Mutating an antibody Fv against a Eucalyptus KH domain protein

An arginine projects from a helix of the target, a KH type-2 domain-containing protein from Eucalyptus, and meets both chains of the starting antibody Fv. Acidic side chains of the light chain pair with its charge, while the heavy chain's CDR-H3 loop rests against it and hydrogen bonds to a nearby target strand.

Target sequence: MARKVVIDLMTEDNTRKAKARTIATSAATDVISTRYVGERGTMLEVIAERIEADTVVGKIRKEAKLRDAKLISVGDQN

Starting heavy and light chains: VH: EVQLVQSGAEVKKPGESLKISCKGSGYTFTKYWIGWVRQMPGKGLEWMGIIFPKSSYTRYSPSFQGQVTISADKSITTAYLQWSSLKASDTAMYYCARSMPGIETALQHWGQGTLVTVSS VL: DIVMTQTPLSSPVTLGQPASISCRSSQSLQESANGLDFYWLQQRPGQPPRLLIYEVFIRASGVPDRFSGSGAGTDFTLKISRVEAEDVGVYYCMQGAYDPPTFGGGTKVEIK

A model of the two together, with the target as the first chain:
């Protein structure tokens, strides 16, 4: 059962968005897909077998310098 | 080390069937997309389609939908590309490629290619 | 389908000099949810393609820092700061922002 996590990156900066996507794919286990969603593409959707959502958000804040990034949702992907 | 080893070159006649293979090793086969790319002689690259082996979910370029079948056998970590009836225009080099995690179009590791020649 | 147009078609370059390859998409990739799904590939003579750059800017593992990618919207560029003999080959851009994914026609880099 895959998990779906949505994180609002709170940025339109393509360089920081790309870094956040890389951080998420490195931090989660068995990542199936990632994509940008939401208005202006500021949210990162991650579908993975295992993902520690709070850990990923923390890494994005620190390593991509996105201090306002926040978790929007965590759920099962059907 | 991630490796994709493809089956050997094929020489076929129009109307014959063919199934070529792409065996993955050095990684967990079910966790990554496998894509197929055609390169006709002296030409560029064409994206044919992709499969996620865990679910067998498959997606094709409209140009190849109904023309080929992409499949995978998880038990032997192998993806396949097959034709039910080859045409001379199917003569090309065919590559399999494994995606980066989570980015299905980011084709990170490539097989060596399989040359398919279809002639009367 | 999104047409990716590369220029130049052929780029003869003196060893050690820079090379620059352009790729233009027939419509902006920025409006796609996957608008950063843009890549550069290298195909050396007789070899399979190799991923050089993904997400417009990011060098794939093992790619030397003399390769850099840039661009947005419809216009993308691959630069090689100092061409080496091993850089000879055909370079392709590729978009994954819209279905189906499509490649540029290729740019041949060669030493003159």
């Amino acid at each position: 059962m895959a998990r779906k996590v949505v994180i609002d990156l709170m940025t339109e900066d393509n360089t920081r968005k790309a870094k956040a996507r890389t951080i998420a794919t490195s931090a989660a286990t068995d990542v199936i897909s990632t994509r940008y969603v939401g208005e202006r593409g500021t949210m990162l959707e991650v579908i993975a077998e295992r993902i520690e959502a709070d850990t990923v958000v923390g890494k994005i804040r620190k390593e991509a310098k996105l201090r306002d990034a926040k978790l929007i949702s965590v759920g099962d992907q059907n | 080390e991630v490796q994709l080893v493809q089956s050997g070159a094929e020489v076929k006649k129009p109307g014959e069937s063919l199934k070529i293979s792409c065996k993955g090793s050095g990684y967990t086969f079910t966790k990554y997309w496998i894509g197929w790319v055609r390169q006709m002689p002296g030409k560029g690259l064409e994206w044919m389609g992709i499969i996620f082996p865990k679910s067998s979910y498959t997606r094709y370029s409209p140009s190849f939908q109904g023309q080929v079948t992409i499949s995978a056998d998880k038990s032997i970590t192998t993806a396949y590309l097959q034709w039910s009836s080859l045409k001379a225009s199917d003569t090309a080099m065919y590559y399999c490629a494994r995606s980066m995690p989570g980015i299905e179009t980011a084709l990170q590791h490539w097989g060596q290619g399989t040359l398919v020649t279809v002639s009367s | 389908d999104i047409v990716m147009t590369q220029t130049p078609l052929s780029s003869p370059v003196t060893l050690g000099q820079p090379a620059s390859i352009s790729c233009r998409s027939s419509q902006s990739l920025q409006e796609s949810a996957n608008g950063l799904d843009f890549y550069w590939l290298q195909q050396r003579p007789g070899q399979p393609p190799r991923l050089l750059i993904y997400e417009v800017f990011i060098r794939a593992s093992g790619v030397p820092d003399r390769f850099s990618g840039s661009g947005a919207g419809t216009d993308f560029t691959l630069k090689i700061s100092r061409v080496e003999a091993e850089d000879v080959g055909v370079y392709y851009c590729m978009q994954g922002a819209y279905d189906p994914p499509t490649f540029g026609g290729g740019t041949k880099v060669e030493i003159k």

Every structure and every effect on binding described here is a computed prediction, not a measurement. Residues are numbered sequentially along each chain, with no antibody numbering scheme, and the target's arginine is Arg21. Each round mutates the running best, which is initially the starting Fv.

1. Light A33P is predicted to bind more strongly than the starting design. In CDR-L1, Ala33 only grazes target Tyr36, whereas proline rests against target Val37. Light Asn34 gains contact with target Arg35 and a hydrogen bond to the Tyr36 backbone, although contacts with target Val31 and Ala18 are lost elsewhere. Proline restricts the backbone and may hold the loop in a shape that suits this strand. The mutation is carried forward.

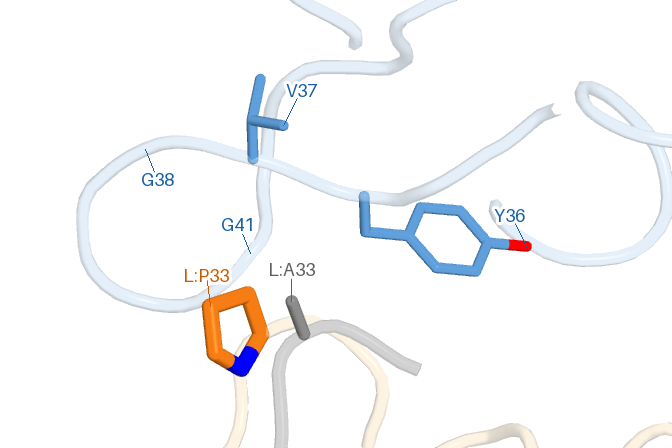
Light A33P near target Tyr36 and Val37, with the old side chain in gray, the new one in orange and target residues in blue. The close-ups each come from a single predicted structure, whose polar contacts are dashed; the text follows the consensus of the predictions, so the two can differ.

2. The change is heavy K31R with heavy I103A, and the predicted hold on the target is far looser. In the running best, Lys31 of CDR-H1 forms a salt bridge with target Asp30, and Ile103 of CDR-H3 lies against target Arg21. Arginine keeps the charge but alters its geometry, while alanine removes packing surface. The variant cannot be placed reliably on the target, and neither mutation can be blamed alone.

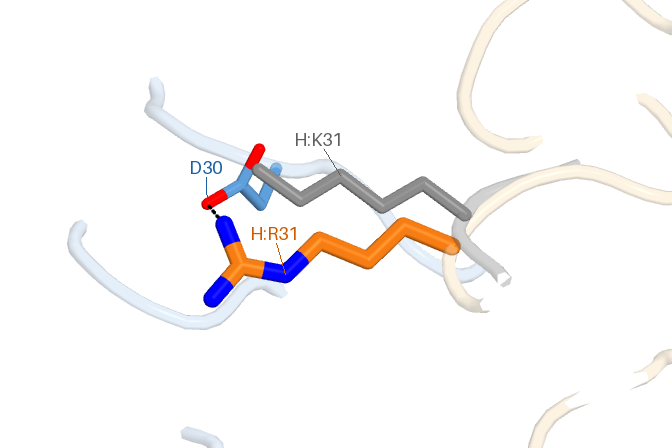
Heavy K31R beside target Asp30.

3. Following heavy G102K, predicted affinity falls sharply from that of the running best. Gly102 of CDR-H3 hydrogen bonds to target Thr34 through its backbone, which requires a close approach. The lysine variant has no dependable binding geometry, plausibly because a long side chain has no room so near the strand.

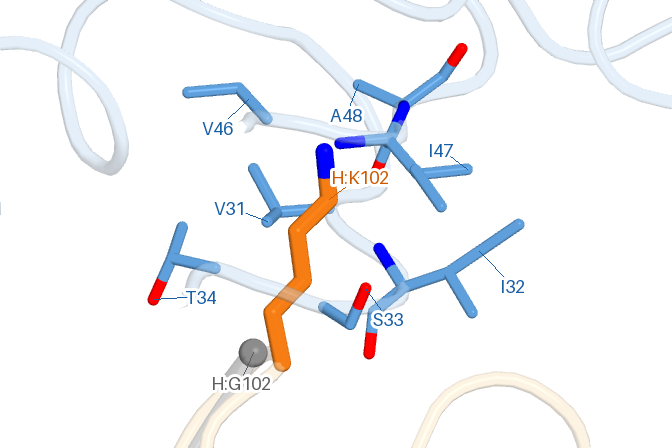
Heavy G102K laid onto the earlier design's pose, near target Val31, Ile32, Ser33 and Thr34.

4. Carrying heavy K31L, the binder is expected to interact much more weakly than the running best does. Leucine has no charge with which to replace the salt bridge from heavy Lys31 to target Asp30. That loss is a likely cause, though the modelled complex is too uncertain to show what leucine does instead.

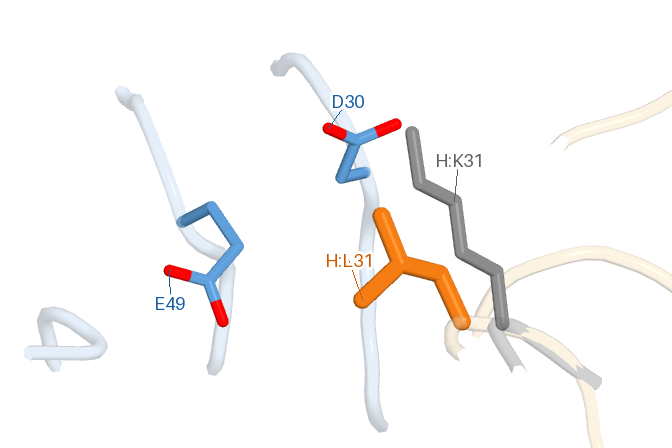
Heavy K31L with target Asp30 and Glu49.

5. Consider light N34D, which worsens predicted binding. Aspartate forms a salt bridge with target Arg35, but the hydrogen bond from light Asn34 to the target Tyr36 backbone disappears, and packing shifts elsewhere. An amide can donate a hydrogen bond and a carboxylate cannot, so the new charge pair may be a poor trade.

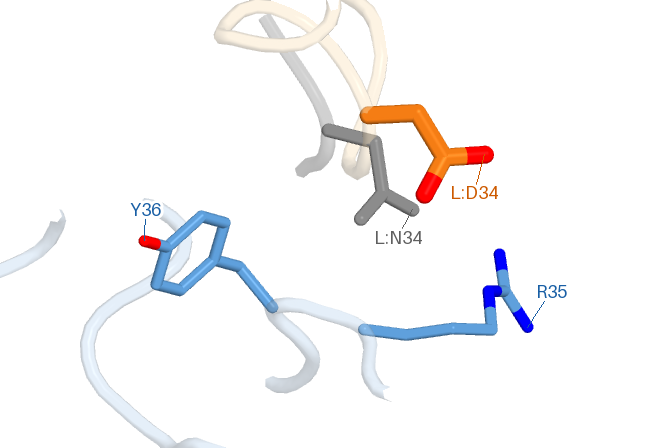
Light N34D beside target Arg35 and Tyr36.

6. Against the running best, heavy I103L is computed to bind more weakly. Leucine still lies against target Arg21, but its different branching seems to shift the surrounding fit. Backbone hydrogen bonds form from heavy Gly102 to target Val31 and from light Pro33 to target Tyr36, while light Asn34 loses its strand contacts and heavy Pro101 leaves target Thr25.

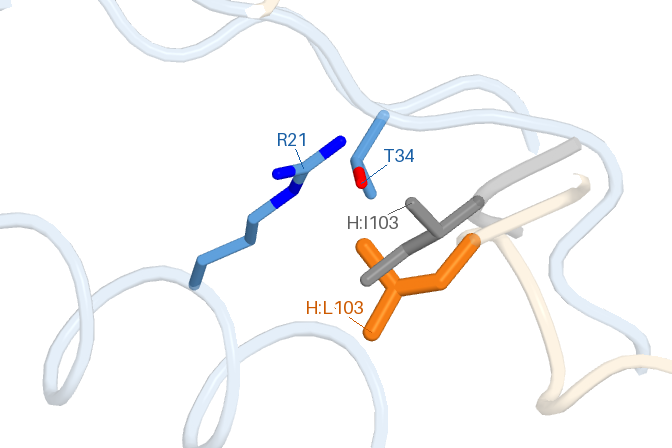
Heavy I103L with target Arg21 and Thr34.

7. Heavy S99G and heavy I103R come together, and the modelled hold on the target is tighter. Heavy position 99 has no consistent target contact before or after. Arg103 lies along target Arg21 as isoleucine did, now bringing like charges close. Arginines can stack their flat guanidinium groups, and the nearby light chain acids may offset the repulsion. This round cannot divide the credit, and both mutations join the running best.

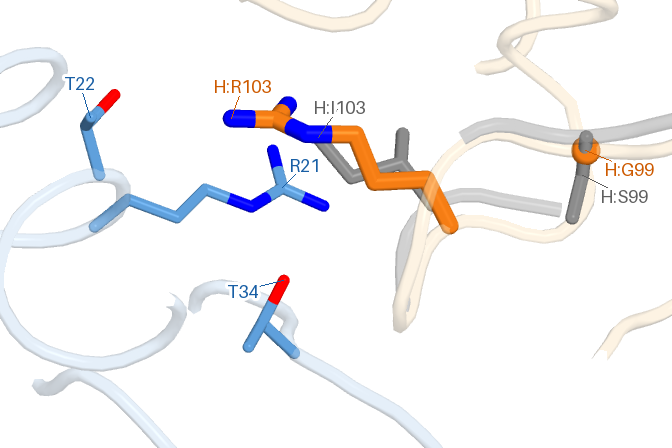
Heavy I103R and S99G with target Arg21, Thr22 and Thr34.

8. After light V56I, predicted affinity rises above that of the running best. Val56 in CDR-L2 makes no lasting contact with the target, and the larger isoleucine only just reaches target Asn14. So faint a contact does not really explain the gain. The mutation is kept.

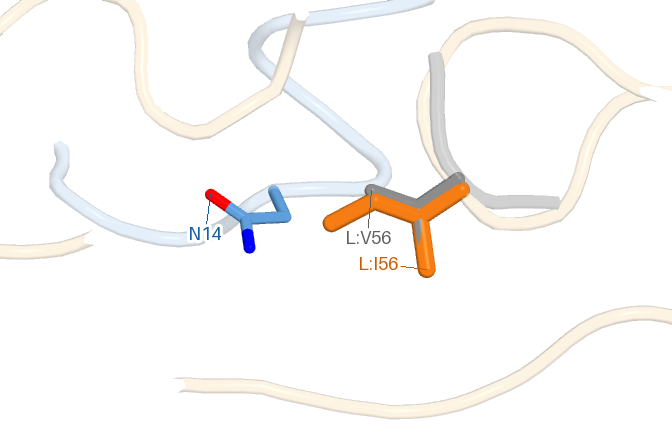
Light V56I near target Asn14.

9. With heavy R103N and light I56L, the modelled interaction is far weaker than that of the running best. In that design, heavy Arg103 now hydrogen bonds to target Thr34 as well as lying against target Arg21. The shorter asparagine loses the bond and hardly reaches Arg21. Light Leu56 skims target Asn14 much as isoleucine does, so the contacts point toward the heavy mutation without isolating it.

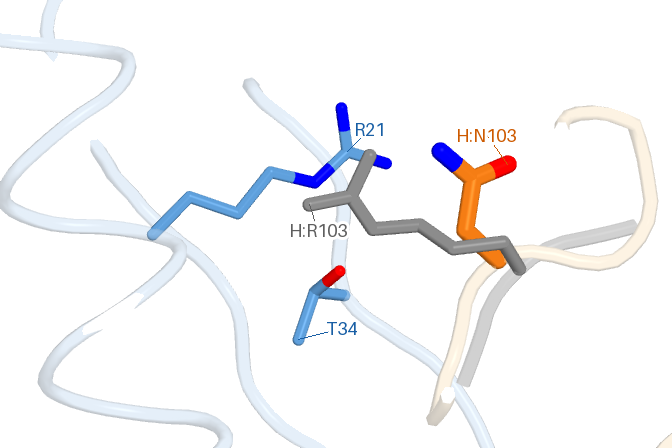
Heavy R103N with target Arg21 and Thr34.

10. Take heavy R103I with light P33A, a pair that greatly worsens predicted binding. Both restore starting residues. Isoleucine keeps contact with target Arg21, but its side chain cannot hydrogen bond to target Thr34. Alanine exchanges proline's packing against target Val37 for glancing contacts, and light Asn34 no longer rests on target Tyr36. Either reversal could contribute.

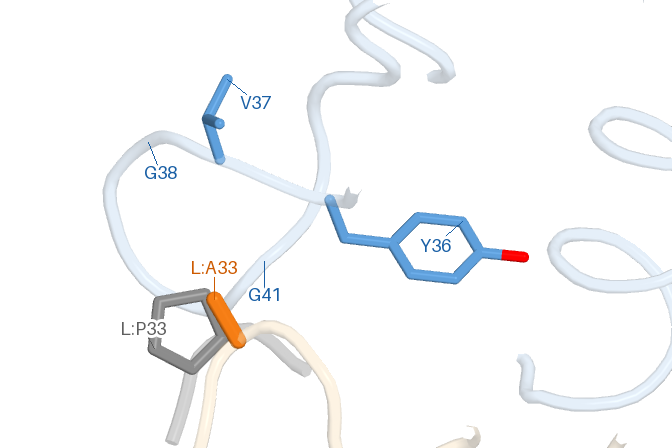
Light P33A near target Tyr36, Val37 and Gly41.

11. Light N34S, compared with the running best, gives much weaker computed binding. Asn34 lies against target Tyr36 and hydrogen bonds to its backbone, whereas serine keeps no stable contact. Light Pro33 also loses its packing against target Val37. Serine is probably too short to reach, and asparagine may anchor this whole stretch of CDR-L1.

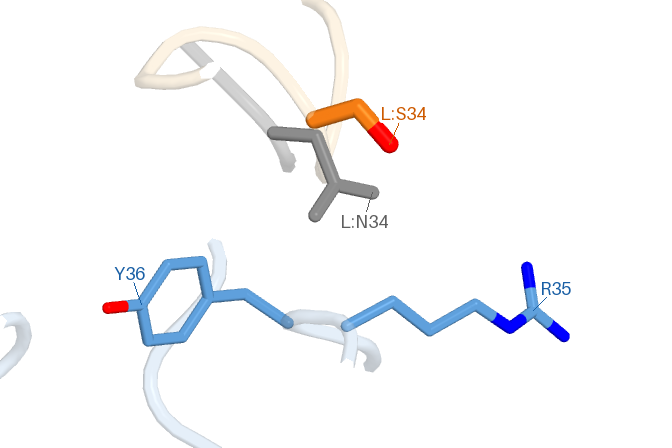
Light N34S beside target Arg35 and Tyr36.

12. The mutation is light D37T, and the expected hold on the target is far looser. Asp37 in CDR-L1 forms a salt bridge with target Arg21, which neutral threonine merely brushes. Removing a negative charge may be especially costly with heavy Arg103 also close to that arginine.

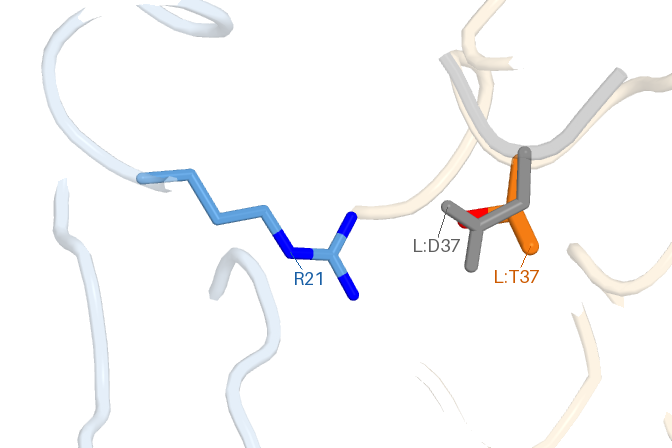
Light D37T beside target Arg21.

13. Computed affinity following light P33M and light E55D drops far below that of the running best. Methionine trades proline's contact with target Val37 for one with Arg35 and a backbone hydrogen bond to Tyr36, while light Asn34 loses its grip on that tyrosine. In CDR-L2, Asp55 keeps the salt bridge to target Arg21 but lacks glutamate's contact with target Ala18. The backbone pairing of heavy Gly102 also moves from target Thr34 to Val31, suggesting a broad shift that cannot be assigned to either mutation.

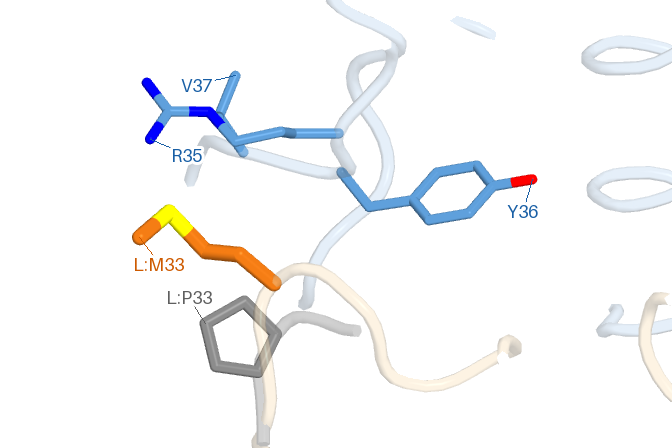
Light P33M near target Arg35, Tyr36 and Val37, with the old binder laid onto the new pose.

14. Bearing heavy R103I and light Q30L, the binder is predicted to engage the target far more weakly than the running best. Position 30 in CDR-L1 only skims target Asn14 with either side chain. The hydrogen bond from heavy Arg103 to target Thr34 goes, as does the packing of light Pro33 and Asn34 against the strand. The two mutations' effects are not separated here.

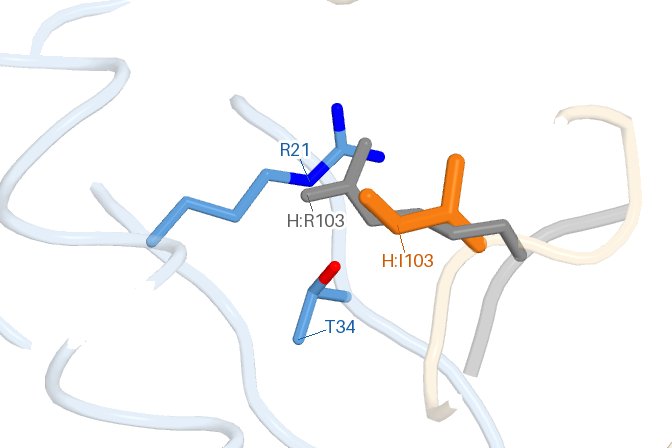
Heavy R103I with target Arg21 and Thr34.

15. Consider heavy K31E with heavy G102Q, which severely worsens modelled binding. No trustworthy pose emerges, so the explanation rests on the old contacts. Glutamate would face target Asp30 with a like charge in place of a salt bridge, and glutamine would probably crowd the backbone contact with target Thr34. Both inferences agree with the single mutations in rounds 3 and 4.

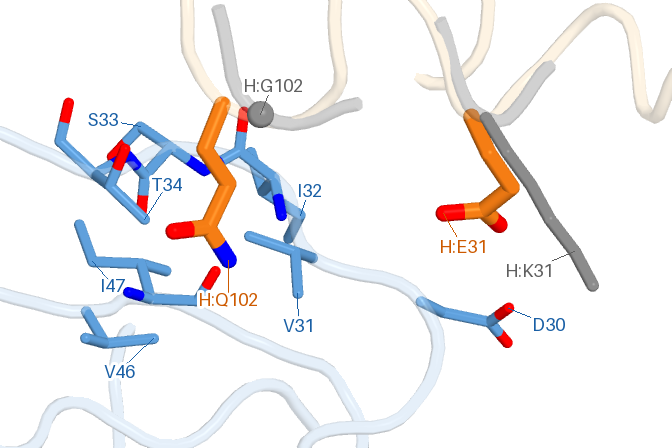
Heavy G102Q and K31E laid onto the earlier design's pose, near target Asp30 through Thr34.

16. Heavy R103I alone is predicted to bind far more weakly than the running best. Isoleucine still contacts target Arg21, and the heavy Gly102 backbone picks up a hydrogen bond to target Thr34, but the bond from the arginine is gone. This round isolates heavy Arg103 as important in the present design. Its reach and hydrogen bonding apparently outweigh the cost of neighboring positive charges.

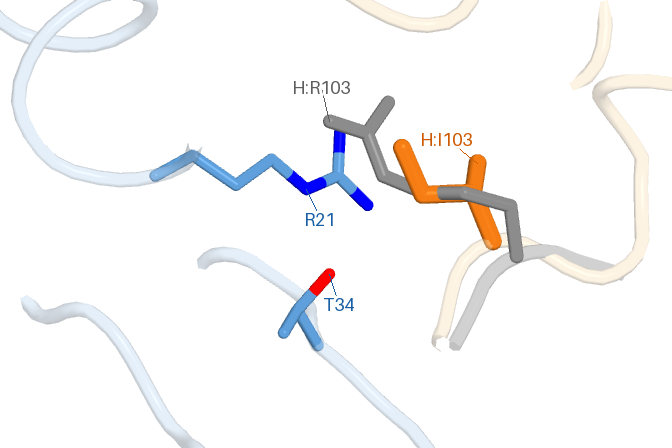
Heavy R103I beside target Arg21 and Thr34.

17. With the change light L36V, the computed hold on the target becomes much looser. Leu36 in CDR-L1 nestles among target Asn14, Lys17 and Tyr36, spanning helix and strand. Valine retains only Tyr36, and light Phe57 loses contact with target Ala18. The smaller side chain is still hydrophobic but seems too short to fill the space.

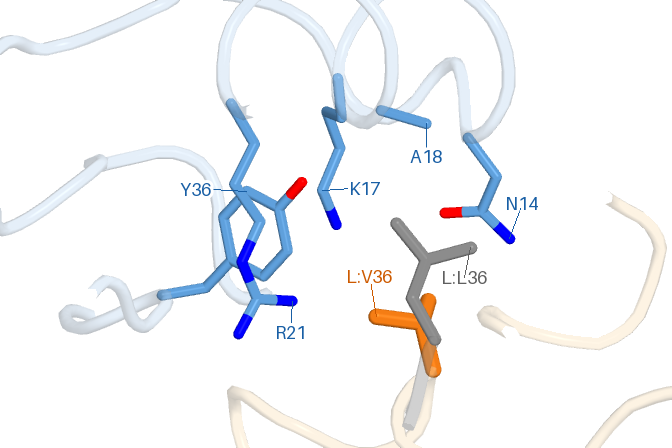
Light L36V among target Asn14, Lys17, Ala18, Arg21 and Tyr36.

18. Relative to the running best, expected affinity decreases after light Q30S. Glutamine has a marginal contact with target Asn14, and serine has none that persists. So small a difference at the interface leaves the decline largely unexplained.

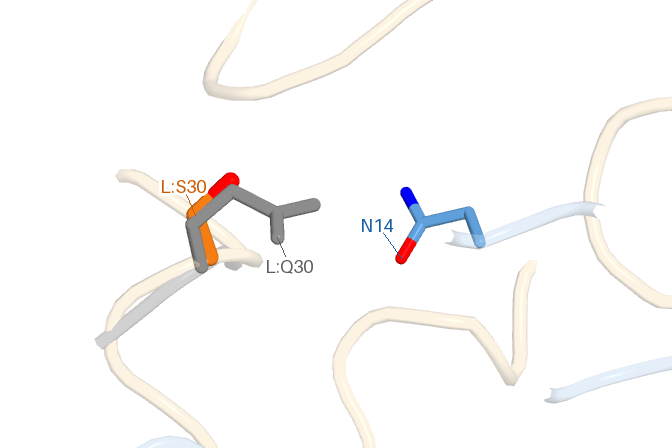
Light Q30S near target Asn14.

The best design overall comes from round 8 and carries heavy S99G and I103R with light A33P and V56I. It is predicted to bind far better than the starting Fv, and its interface is modelled with confidence.

Final heavy and light chains: VH: EVQLVQSGAEVKKPGESLKISCKGSGYTFTKYWIGWVRQMPGKGLEWMGIIFPKSSYTRYSPSFQGQVTISADKSITTAYLQWSSLKASDTAMYYCARGMPGRETALQHWGQGTLVTVSS VL: DIVMTQTPLSSPVTLGQPASISCRSSQSLQESPNGLDFYWLQQRPGQPPRLLIYEIFIRASGVPDRFSGSGAGTDFTLKISRVEAEDVGVYYCMQGAYDPPTFGGGTKVEIK

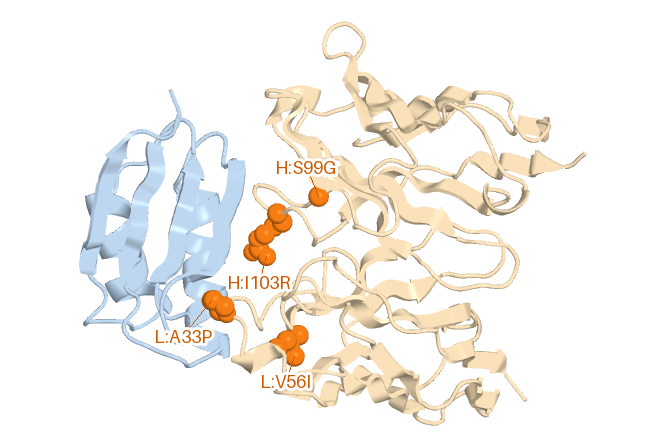
The final complex, with the target in pale blue, the binder in pale orange and the side chains that differ from the start as orange spheres.

Against this target, the predictions favor a binder that surrounds Arg21 with the acids light Asp37 and Glu55, together with heavy Arg103, which also reaches target Thr34. Along the target strand, they favor glycine at heavy 102 for a close backbone approach, proline at light 33 against target Val37, and the amide of light Asn34 at target Tyr36. Light position 36 needs a hydrophobic side chain with leucine's reach to span strand and helix, and heavy Lys31 supplies the positive charge for target Asp30. Light Ile56 is preferred to valine for unclear reasons, while heavy Gly99 is never tested alone. Heavy Trp33 and Phe52 at target Ile32, heavy Lys54 at target Glu49, and light Phe57 on the target helix complete the interface, though no round varies them.

The predictions disfavor bulk at heavy 102, loss of the charge at heavy 31 or light 37, and shorter side chains at light 30, 34 or 36. They also caution against judging by charge alone: a new salt bridge at light 34 comes with weaker predicted binding, whereas an arginine beside the target's own is preferred to isoleucine.